# Substitutions in a minibinder against bacterial pantothenate synthetase

Target sequence: MQILKTIADMRQATTAARLASNAPIGLVPTMGALHEGHLSLVRAASQQCGTVVVSIFVNPTQFAPGEDLDRYPRTLEADLALLEQEGVDLVFVPSAREMYPNGIAATIVSTHVEVPEISDRLDGLSRPGHFRAVATVVAKLFHIVGPDLAFFGAKDAVQVAVLRAMVRDLDFPLRIVVCPTVRDADGLALSSRNSFLTPQERTHALTLSRALETARLIASHGSPTAEALREAMLSLLHGDLGVRVDYAEVVHPDTLEPLAHIRDGALLAVAAWVGETRLIDNLLLSPPTLPSPPTLKPARTEAHA

Starting binder sequence: SSLTPKNARQWEQALRDFGLSPDLDYDEFVRRWFAEDDEALVAWLQEESGITEKKARIALMSLKAIYKENQ

Folding the sequences together gives this model.
């Protein structure tokens, strides 16, 4: 496993990898502090690519004022040990100065990548400028690494939608691979924020995944409106006194616009506070291949025969 | 009960999630569904549990889905 700290060294390493093999180069962008959710992306990349690159960079431009960038977990030695066990070929660990040599202050002339409208939906509504910062740093990583495939988790629905639109609209010569959300046995989506939950708060956090599963189950056995699914999710979330709802929405998976119906599929998306911890989750509904038949009444009346 | 262990857990969780009576019986639900229309089922859920009509309609969709999974 080779560790690369500069843009020049990273480019030299990927150039060498392309000369040695025609197999795809895969990129897994991370902020470090790796867990099974990140390792699932690495494994997906290893199955599809001949060279796997992981980036570890805590992007200072995507932290809001008053967020503690300096307190963000930094466990580089442990992260590198995990990546070596997974058979990762290349790890890109740039400094903030390497990525942003002119600084990050808004008063400096700098280039941004922005995906308007999508970036302001769902989580973007409460996080102004966040998805511009994500698009900008990921575009930089794509130019630096030059991957054929880039791997992201489905849990961050706005990030996925933003990056897919960026790759399409700016003609990046790569494909975004979205991997399923990794979950605990009880259905809780894996997140670094889960470590902030008390055992009681963790029980309340399960309501997010139950709200999604309830809506999925209703959609699988009927023809509900998007409003009915949204109401079902809200009913469960509001019914848990340990949960303070931010949103529950039924949206287009690519644009994140609200939907009236689910005939062509939908993204179910929820966010809520459990204690002081904000949690997000989502679930993709695929389009039905045929119209669902009307729910039939049960086959027989008991006791009348 | 005619529920699988998985569907029994789904049933009990749905009762809690929708504020339905914990004594609301699956086999009674199936029997009423065979005999009555959705408006009567909604009224029954409202009376047994003291929930709003809107919540009872959403609950009814979830309870029907559990039945379909059990088939």
């Amino acid at each position: 496993m080779q560790i690369l700290k500069t843009i020049a060294d990273m480019r030299q390493a990927t150039t060498a990898a392309r000369l040695a093999s025609n197999a795809p180069i895969g990129l897994v962008p991370t902020m470090g502090a790796l867990h099974e959710g990140h390792l699932s992306l690495v494994r997906a990349a290893s199955q599809q690519c001949g060279t796997v690159v992981v980036s570890i960079f805590v992007n200072p431009t995507q932290f809001a004022p008053g967020e503690d960038l300096d307190r963000y977990p930094r466990t580089l030695e442990a992260d590198l040990a995990l990546l070596e066990q997974e058979g990762v070929d290349l790890v890109f660990v740039p400094s903030a100065r390497e990525m942003y040599p002119n600084g990050i202050a808004a008063t400096i002339v700098s280039t941004h990548v922005e995906v308007p409208e999508i970036s302001d939906r769902l989580d973007g509504l409460s996080r102004p400028g966040h998805f511009r910062a994500v698009a900008t740093v990921v575009a930089k990583l794509f130019h630096i690494v030059g991957p054929d495939l880039a791997f992201f988790g489905a849990k961050d629905a706005v990030q996925v939608a933003v990056l897919r639109a960026m790759v399409r609209d700016l003609d990046f010569p790569l494909r975004i691979v979205v991997c399923p959300t990794v979950r605990d046995a009880d259905g809780l989506a894996l997140s670094s924020r889960n470590s902030f939950l008390t055992p009681q708060e963790r029980t309340h956090a399960l309501t997010l995944s139950r709200a999604l599963e309830t809506a999925r189950l209703i959609a699988s056995h009927g023809s509900p409106t998007a409003e009915a699914l949204r109401e079902a999710m809200l009913s469960l979330l509001h019914g848990d006194l340990g949960v303070r709802v931010d949103y529950a929405e039924v949206v287009h998976p690519d644009t994140l616009e609200p939907l009236a119906h689910i005939r062509d599929g939908a993204l179910l998306a929820v966010a809520a506070w459990v204690g002081e911890t904000r949690l997000i989750d989502n679930l993709l509904l695929s389009p039905p291949t045929l119209p669902s038949p009307p729910t039939l009444k049960p086959a027989r009346t008991e006791a009348h025969a | 009960s005619s529920l699988t262990p998985k569907n029994a857990r789904q049933w009990e969780q749905a009762l809690r999630d929708f504020g339905l009576s914990p004594d609301l019986d699956y086999d009674e639900f199936v029997r009423r569904w065979f005999a009555e229309d959705d408006e009567a089922l909604v009224a029954w859920l409202q009376e047994e549990s003291g929930i709003t009509e809107k919540k009872a309609r959403i609950a009814l969709m979830s309870l029907k889905a559990i039945y379909k999974e059990n088939q």

The target was bacterial pantothenate synthetase, and the binder was a helical protein of 71 residues, so all residues numbered above 200 belong to the target. The site was a helical surface where the target's L217, I218, A232 and L236 lay among the polar T214 and H221 and the charged R210 and E231.

In the starting model, binder helix 1 met R210, T214 and L236, while helix 4 covered L217, I218, H221, E231 and A232. Helix 2 lay against the target's C-terminal segment around P298. All structures and outcomes described here are computed predictions, and experiments might show different effects on binding. Each trial was built on and compared with the best design up to that point, called the baseline.

## Trial 1: Q10M

The helix 1 substitution Q10M greatly improved the modelled interface. Glutamine had only grazed the target's L217, whereas methionine packed against it. A flexible, nonpolar side chain probably covered this leucine better than a polar amide could. Q10M entered the baseline.

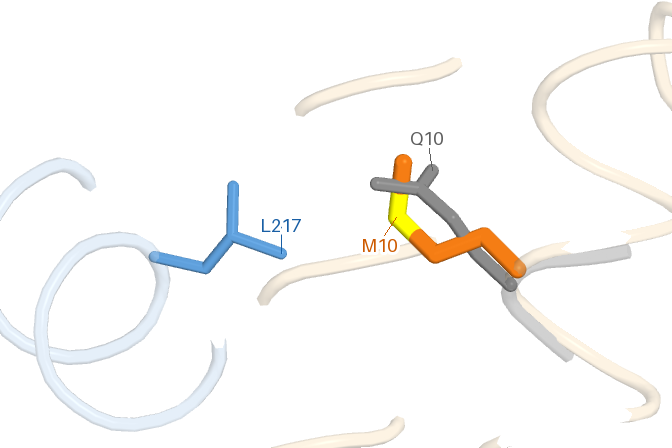
Q10M beside target L217, with the old side chain in gray, the new one in orange and the target in blue. Only one of the repeated predictions is pictured each time, with dashes for its possible hydrogen bonds; the text counts only contacts that most of the models share.

## Trial 2: R31L, A65L and K68T

Together, R31L, A65L and K68T underperformed badly in silico and were discarded. The variant could not be placed reliably on the target. In baseline helix 4, A65 had rested against the target's L217 and H221, while K68 had contacted H221 and T295 and hydrogen-bonded to the H221 backbone. R31, in helix 2, had made no lasting contact. Leucine may have crowded position 65, or threonine may have lacked lysine's reach, but the effects were not separable.

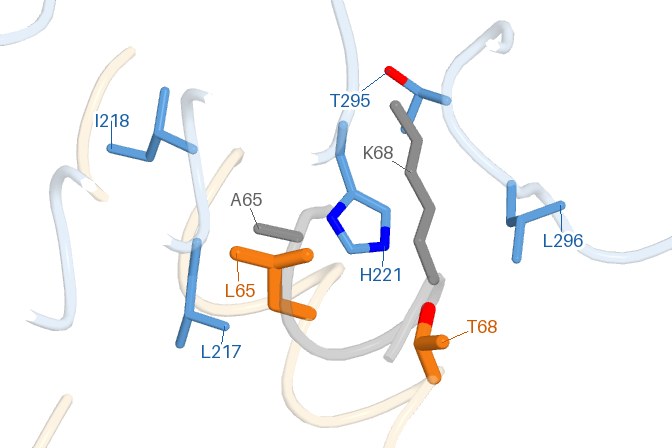
A65L and K68T with target L217, I218, H221, T295 and L296.

## Trial 3: M61L

M61L, in helix 4, left the modelled interface about as good as before and was not adopted. Methionine had touched the target's I218 and A228, and leucine kept only I218. Reaching A228 from this position therefore appeared dispensable.

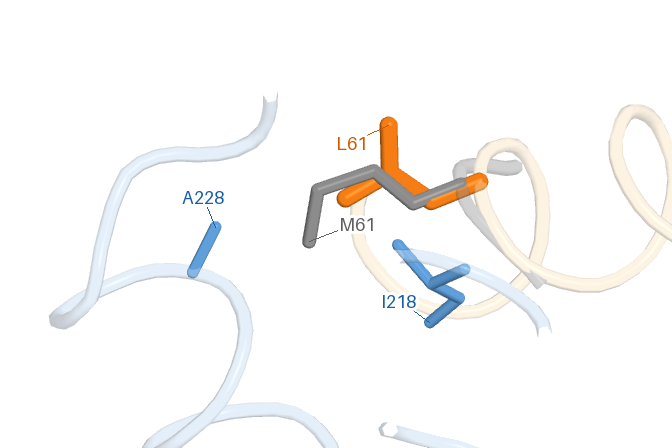
M61L with target I218 and A228.

## Trial 4: F18N, D27S and I58N

The modelled interface deteriorated sharply with F18N, D27S and I58N, and the baseline stood. No dependable binding arrangement emerged. F18 in helix 1 had packed against the target's T214 and L236, and I58 in helix 4 against E231, A232 and S235, whereas D27 in helix 2 had no regular partner. Replacing hydrophobic side chains with polar amides on both helices was the likely cause.

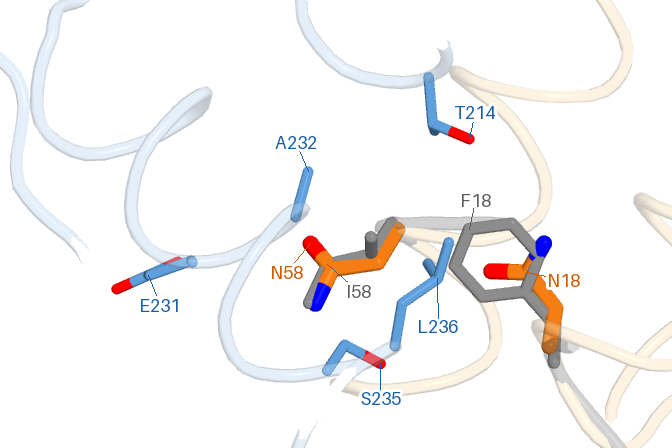
I58N and F18N, overlaid on the baseline pose, with target T214, E231, A232, S235 and L236.

## Trial 5: D37N, K68L and E69M

The variant carrying D37N, K68L and E69M underperformed by a wide margin in silico and was dropped. Its position on the target was uncertain. The binder's loop residue D37 had only brushed the target's K297, but K68 and E69 had both hydrogen-bonded to H221. Leucine and methionine side chains cannot replace those bonds, which may have contributed, although no single substitution was isolated.

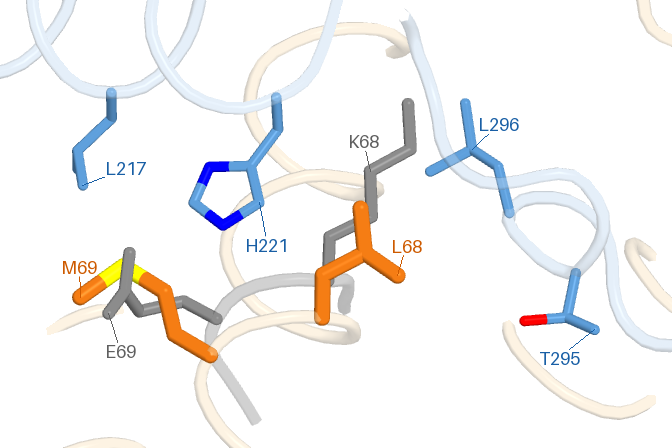
K68L and E69M with target L217, H221, T295 and L296.

## Trial 6: I58R and A65S

With I58R and A65S, both in helix 4, the modelled interface deteriorated severely, and neither was kept. The prediction gave no trustworthy placement. Arginine put a long, charged side chain where isoleucine had fitted against the target's E231, A232 and S235, and serine added a hydroxyl where alanine had met L217 and H221. Either could have disturbed close packing, despite the possible attraction between arginine and E231.

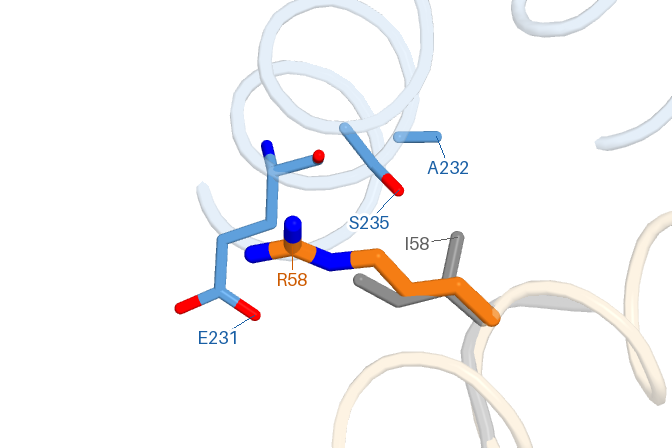
I58R, overlaid on the baseline pose, with target E231, A232 and S235.

## Trial 7: V30Y, M61N and K68N

V30Y, M61N and K68N jointly underperformed the baseline heavily in silico and were set aside. The binding geometry was left in doubt. Short, polar asparagines plausibly failed to replace M61 against the target's I218 and K68 at the H221 backbone. V30, in helix 2, had no persistent contact in the baseline, though an effect of the bulkier tyrosine could not be excluded.

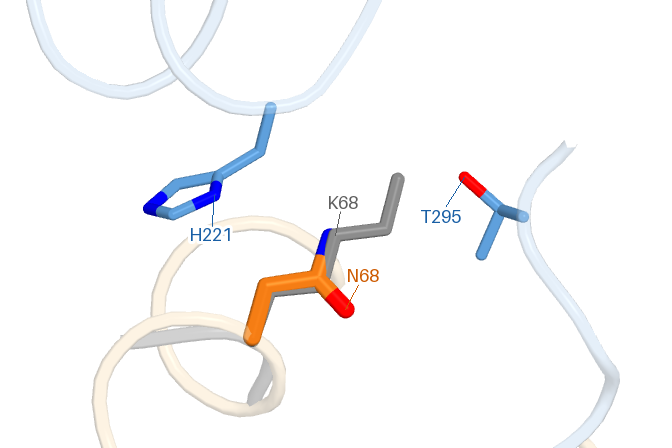
K68N, overlaid on the baseline pose, with target H221 and T295.

## Trial 8: Q13E

On its own, Q13E in helix 1 made the modelled interface deteriorate greatly, and it was rejected. Glutamine had lain against the target's R210, but the glutamate variant had no reliable placement. The contacts did not explain this, since an acid might be expected to suit an arginine. One possibility was repulsion from the binder's D17, a helical turn away and already paired with R210.

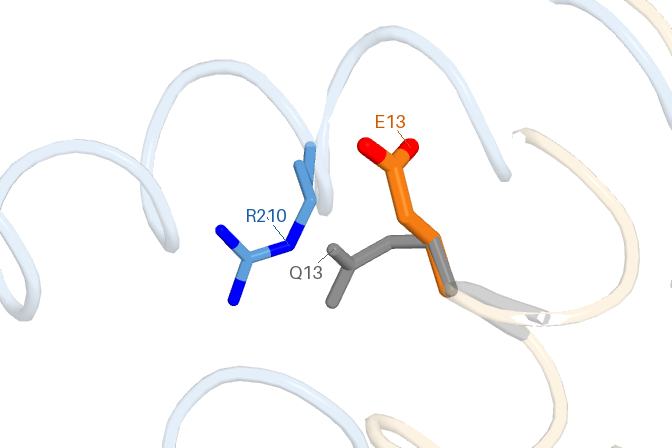
Q13E, overlaid on the baseline pose, with target R210.

## Trial 9: D27A and S62M

The pair D27A and S62M outperformed the baseline in silico, and both were carried forward. In helix 4, serine had scarcely reached the target's T214 and I218. Methionine packed against both and against L217, and the binder shifted on the site. Position 27 stayed out of the interface. Filling this largely nonpolar patch was thus the likelier source of the gain, although S62M was not tested alone.

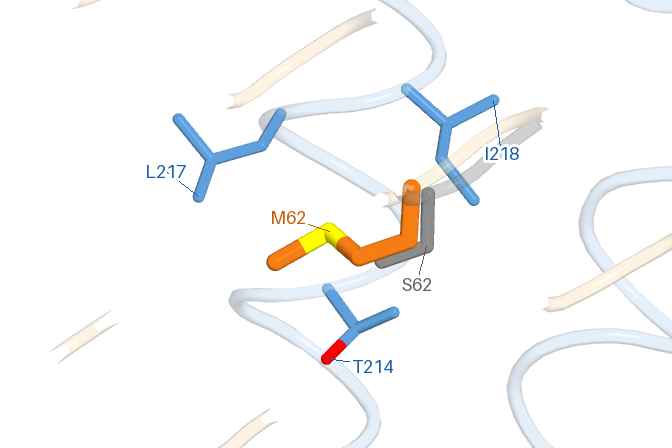
S62M with target T214, L217 and I218.

## Trial 10: D17Y, F34H and D37F

A large deterioration of the modelled interface followed D17Y, F34H and D37F, so none was retained. In helix 1, tyrosine kept D17's contact with the target's L236 but lost its salt bridge to R210. In helix 2, histidine gave up F34's contacts with K297 and P298, while position 37 remained unengaged. The binder moved, its Q13 left R210, and its F18 exchanged T214 for S235. Losing the charge pair may have loosened the hold of helix 1.

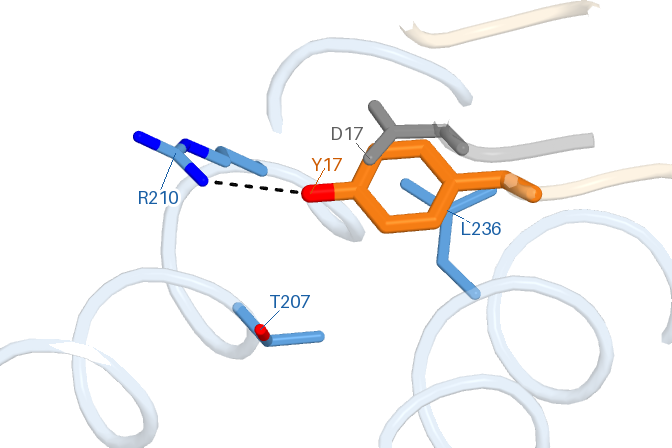
D17Y with target T207, R210 and L236.

## Trial 11: D17Q, E36W and K64F

Combining D17Q, E36W and K64F gave a design that strongly underperformed in silico and was not kept. Neutral glutamine still touched the target's L236 but could not form the R210 salt bridge. Loop position 36 preserved its backbone hydrogen bond to K297, and F64 in helix 4 only skimmed H221. As the binder shifted, M10 lost L217 and K68 lost its bond to the H221 backbone. The missing charge at position 17 was again a plausible, unisolated cause.

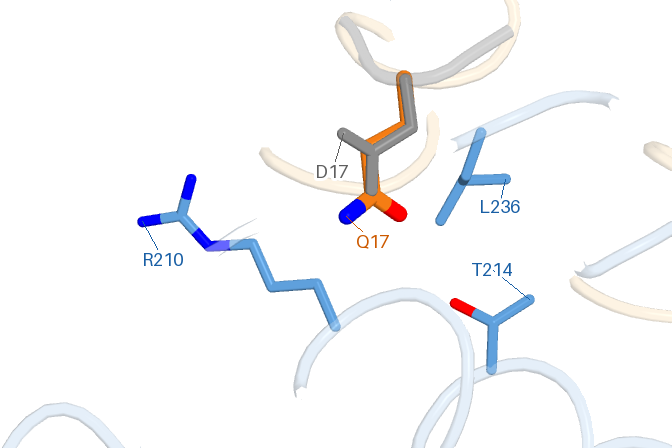
D17Q with target R210, T214 and L236.

## Trial 12: F18S and K64F

After F18S and K64F, the modelled interface deteriorated markedly, leaving the baseline unchanged. Serine lost the phenylalanine's packing against the target's T214 and L236. The binder repositioned, with M62 losing L217 and K68 its bond to the H221 backbone. New contacts from F64 to P298 and from D38 to K297 did not compensate. Removal of the ring at position 18 probably mattered, but K64F, shared with trial 11, could also have been harmful.

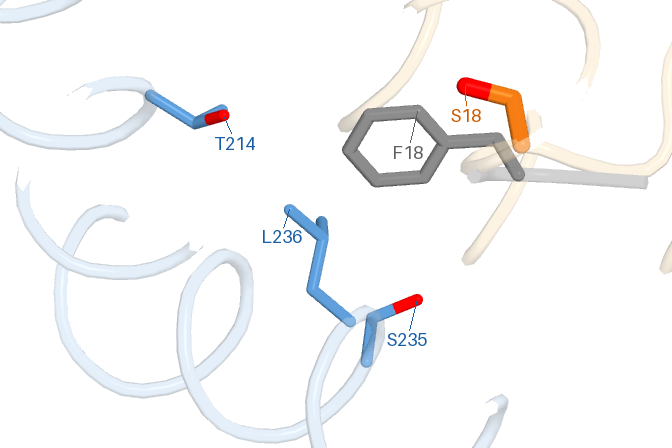
F18S with target T214, S235 and L236.

## Trial 13: M61T

M61T underperformed in silico and was not adopted. Threonine touched the target's I218 but not A228. Leucine had done likewise without penalty, so threonine's smaller size, polarity or weaker helix preference offered a better explanation. The binder also shifted, and helix 2 gained packing against P298 and A299. Meanwhile, W33 lost its backbone hydrogen bond to K297, and E69 its packing against H221.

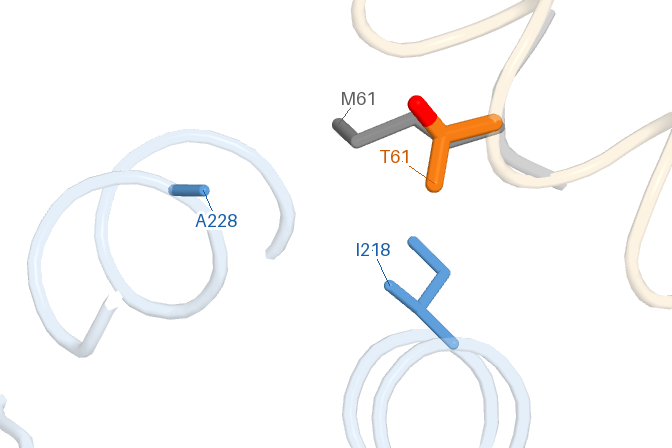
M61T with target I218 and A228.

## Trial 14: W33Y, E39D and M61L

The modelled interface improved with W33Y, E39D and M61L, and all three joined the baseline. In helix 2, tryptophan had contacted the target's T295 and K297, whereas tyrosine had no stable partner. Position 39 in helix 3 remained unengaged, and L61 kept I218 but not A228.

The binder settled differently, losing the backbone bond from E36 to K297 but gaining packing of D17 against R210, F18 against S235 and I58 against A228. Release from the C-terminal segment may have allowed a closer fit on the target's helices. M61L alone had been neutral on an earlier baseline, but the gain could not be assigned to one substitution.

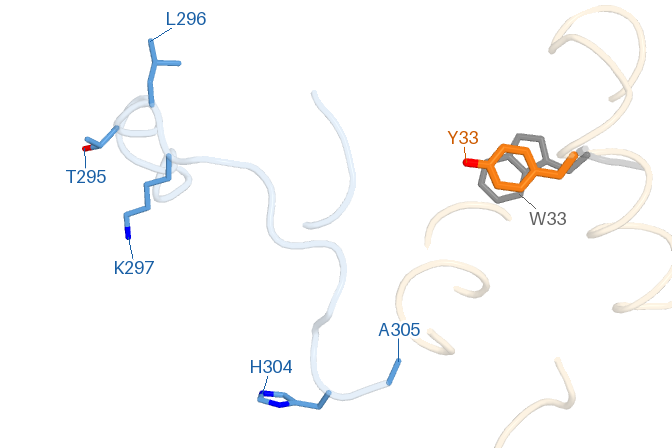
W33Y with target T295, L296, K297, H304 and A305.

## Trial 15: Q13Y and D17S

The helix 1 substitutions Q13Y and D17S underperformed substantially in silico and were discarded. Tyrosine maintained contact with the target's R210, and serine with L236. However, position 17 lost both its packing and its salt bridge with R210, and F18 left T214 as the binder moved. This again suggested a need for the aspartate, although the tyrosine may have shared responsibility.

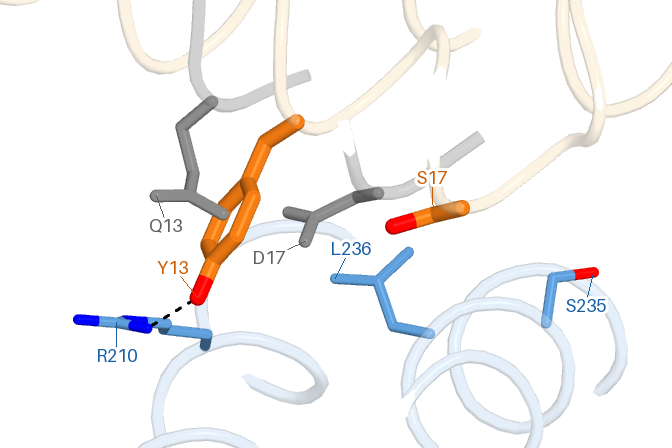
D17S and Q13Y with target R210, S235 and L236.

## Trial 16: E69N

E69N, near the end of helix 4, performed on a par with the baseline in silico and was not carried forward. Asparagine still lay against the target's L217 and H221 but lacked the hydrogen bond to H221. That bond and the negative charge apparently added little.

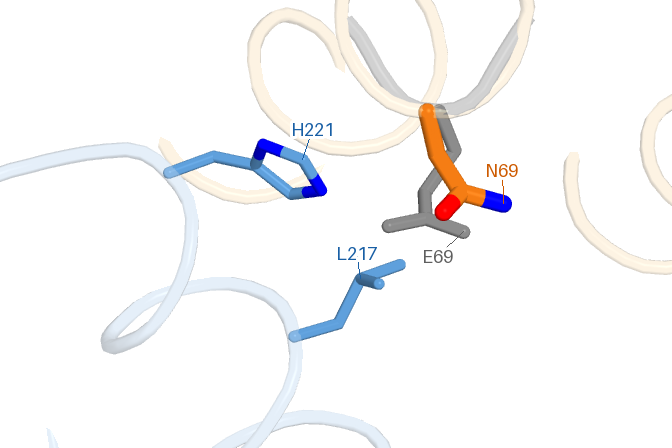
E69N with target L217 and H221, the baseline binder overlaid on the variant's pose.

## Trial 17: K54A, K55E and L61R

Introducing K54A, K55E and L61R into helix 4 caused the modelled interface to deteriorate steeply, and the baseline was retained. Alanine removed K54's packing and salt bridge with the target's E231, and glutamate lost K55's faint contact with S235. R61 reached I218 and A228 and formed its own salt bridge to E231, yet I58 lost A228 and D17 lost its packing against R210. The new charge pair seemingly could not offset the combined losses.

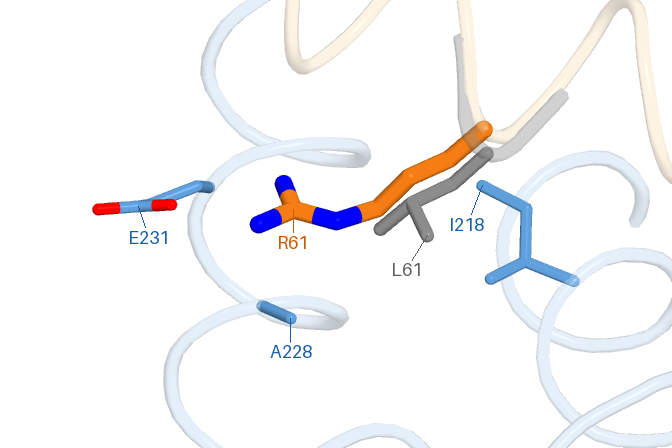
L61R with target I218, A228 and E231.

## The final design

The best design came from trial 14 and far outperformed the starting binder in silico. It carried Q10M, D27A, W33Y, E39D, M61L and S62M, and its confidently predicted interface was formed by helices 1 and 4.

Final binder sequence: SSLTPKNARMWEQALRDFGLSPDLDYAEFVRRYFAEDDDALVAWLQEESGITEKKARIALLMLKAIYKENQ

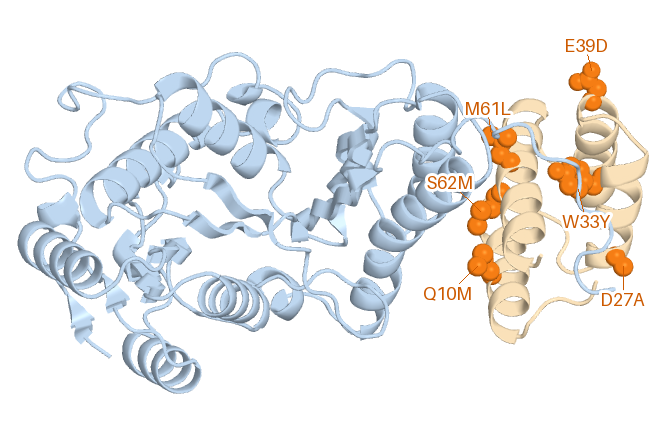
The final complex, with the target in pale blue, the binder in pale orange and side chains that differ from the start as orange spheres.

## What the predictions favor for this target

The predictions favor nonpolar coverage of the target's T214, L217, I218, A232 and L236. On the binder, this means methionine at position 10, the only gain traced to a single substitution, probably methionine at 62, and leucine or methionine at 61. Combined substitutions also support keeping the aromatic F18, the aliphatic I58 and the small A65.

Around this core, the models favor an acidic D17 and a neutral Q13 facing the target's R210. Less directly, they support lysines at 54, paired with E231, and at 68, reaching the H221 backbone. Binder position 69 tolerates asparagine, and contacts with the target's C-terminal segment appear dispensable.

The changes to avoid, according to the predictions, are glutamate at binder position 13 and threonine at 61. The combined trials further argue against removing the charge at 17 or placing polar or charged side chains at 18, 58 and 61, even where they offer a new salt bridge.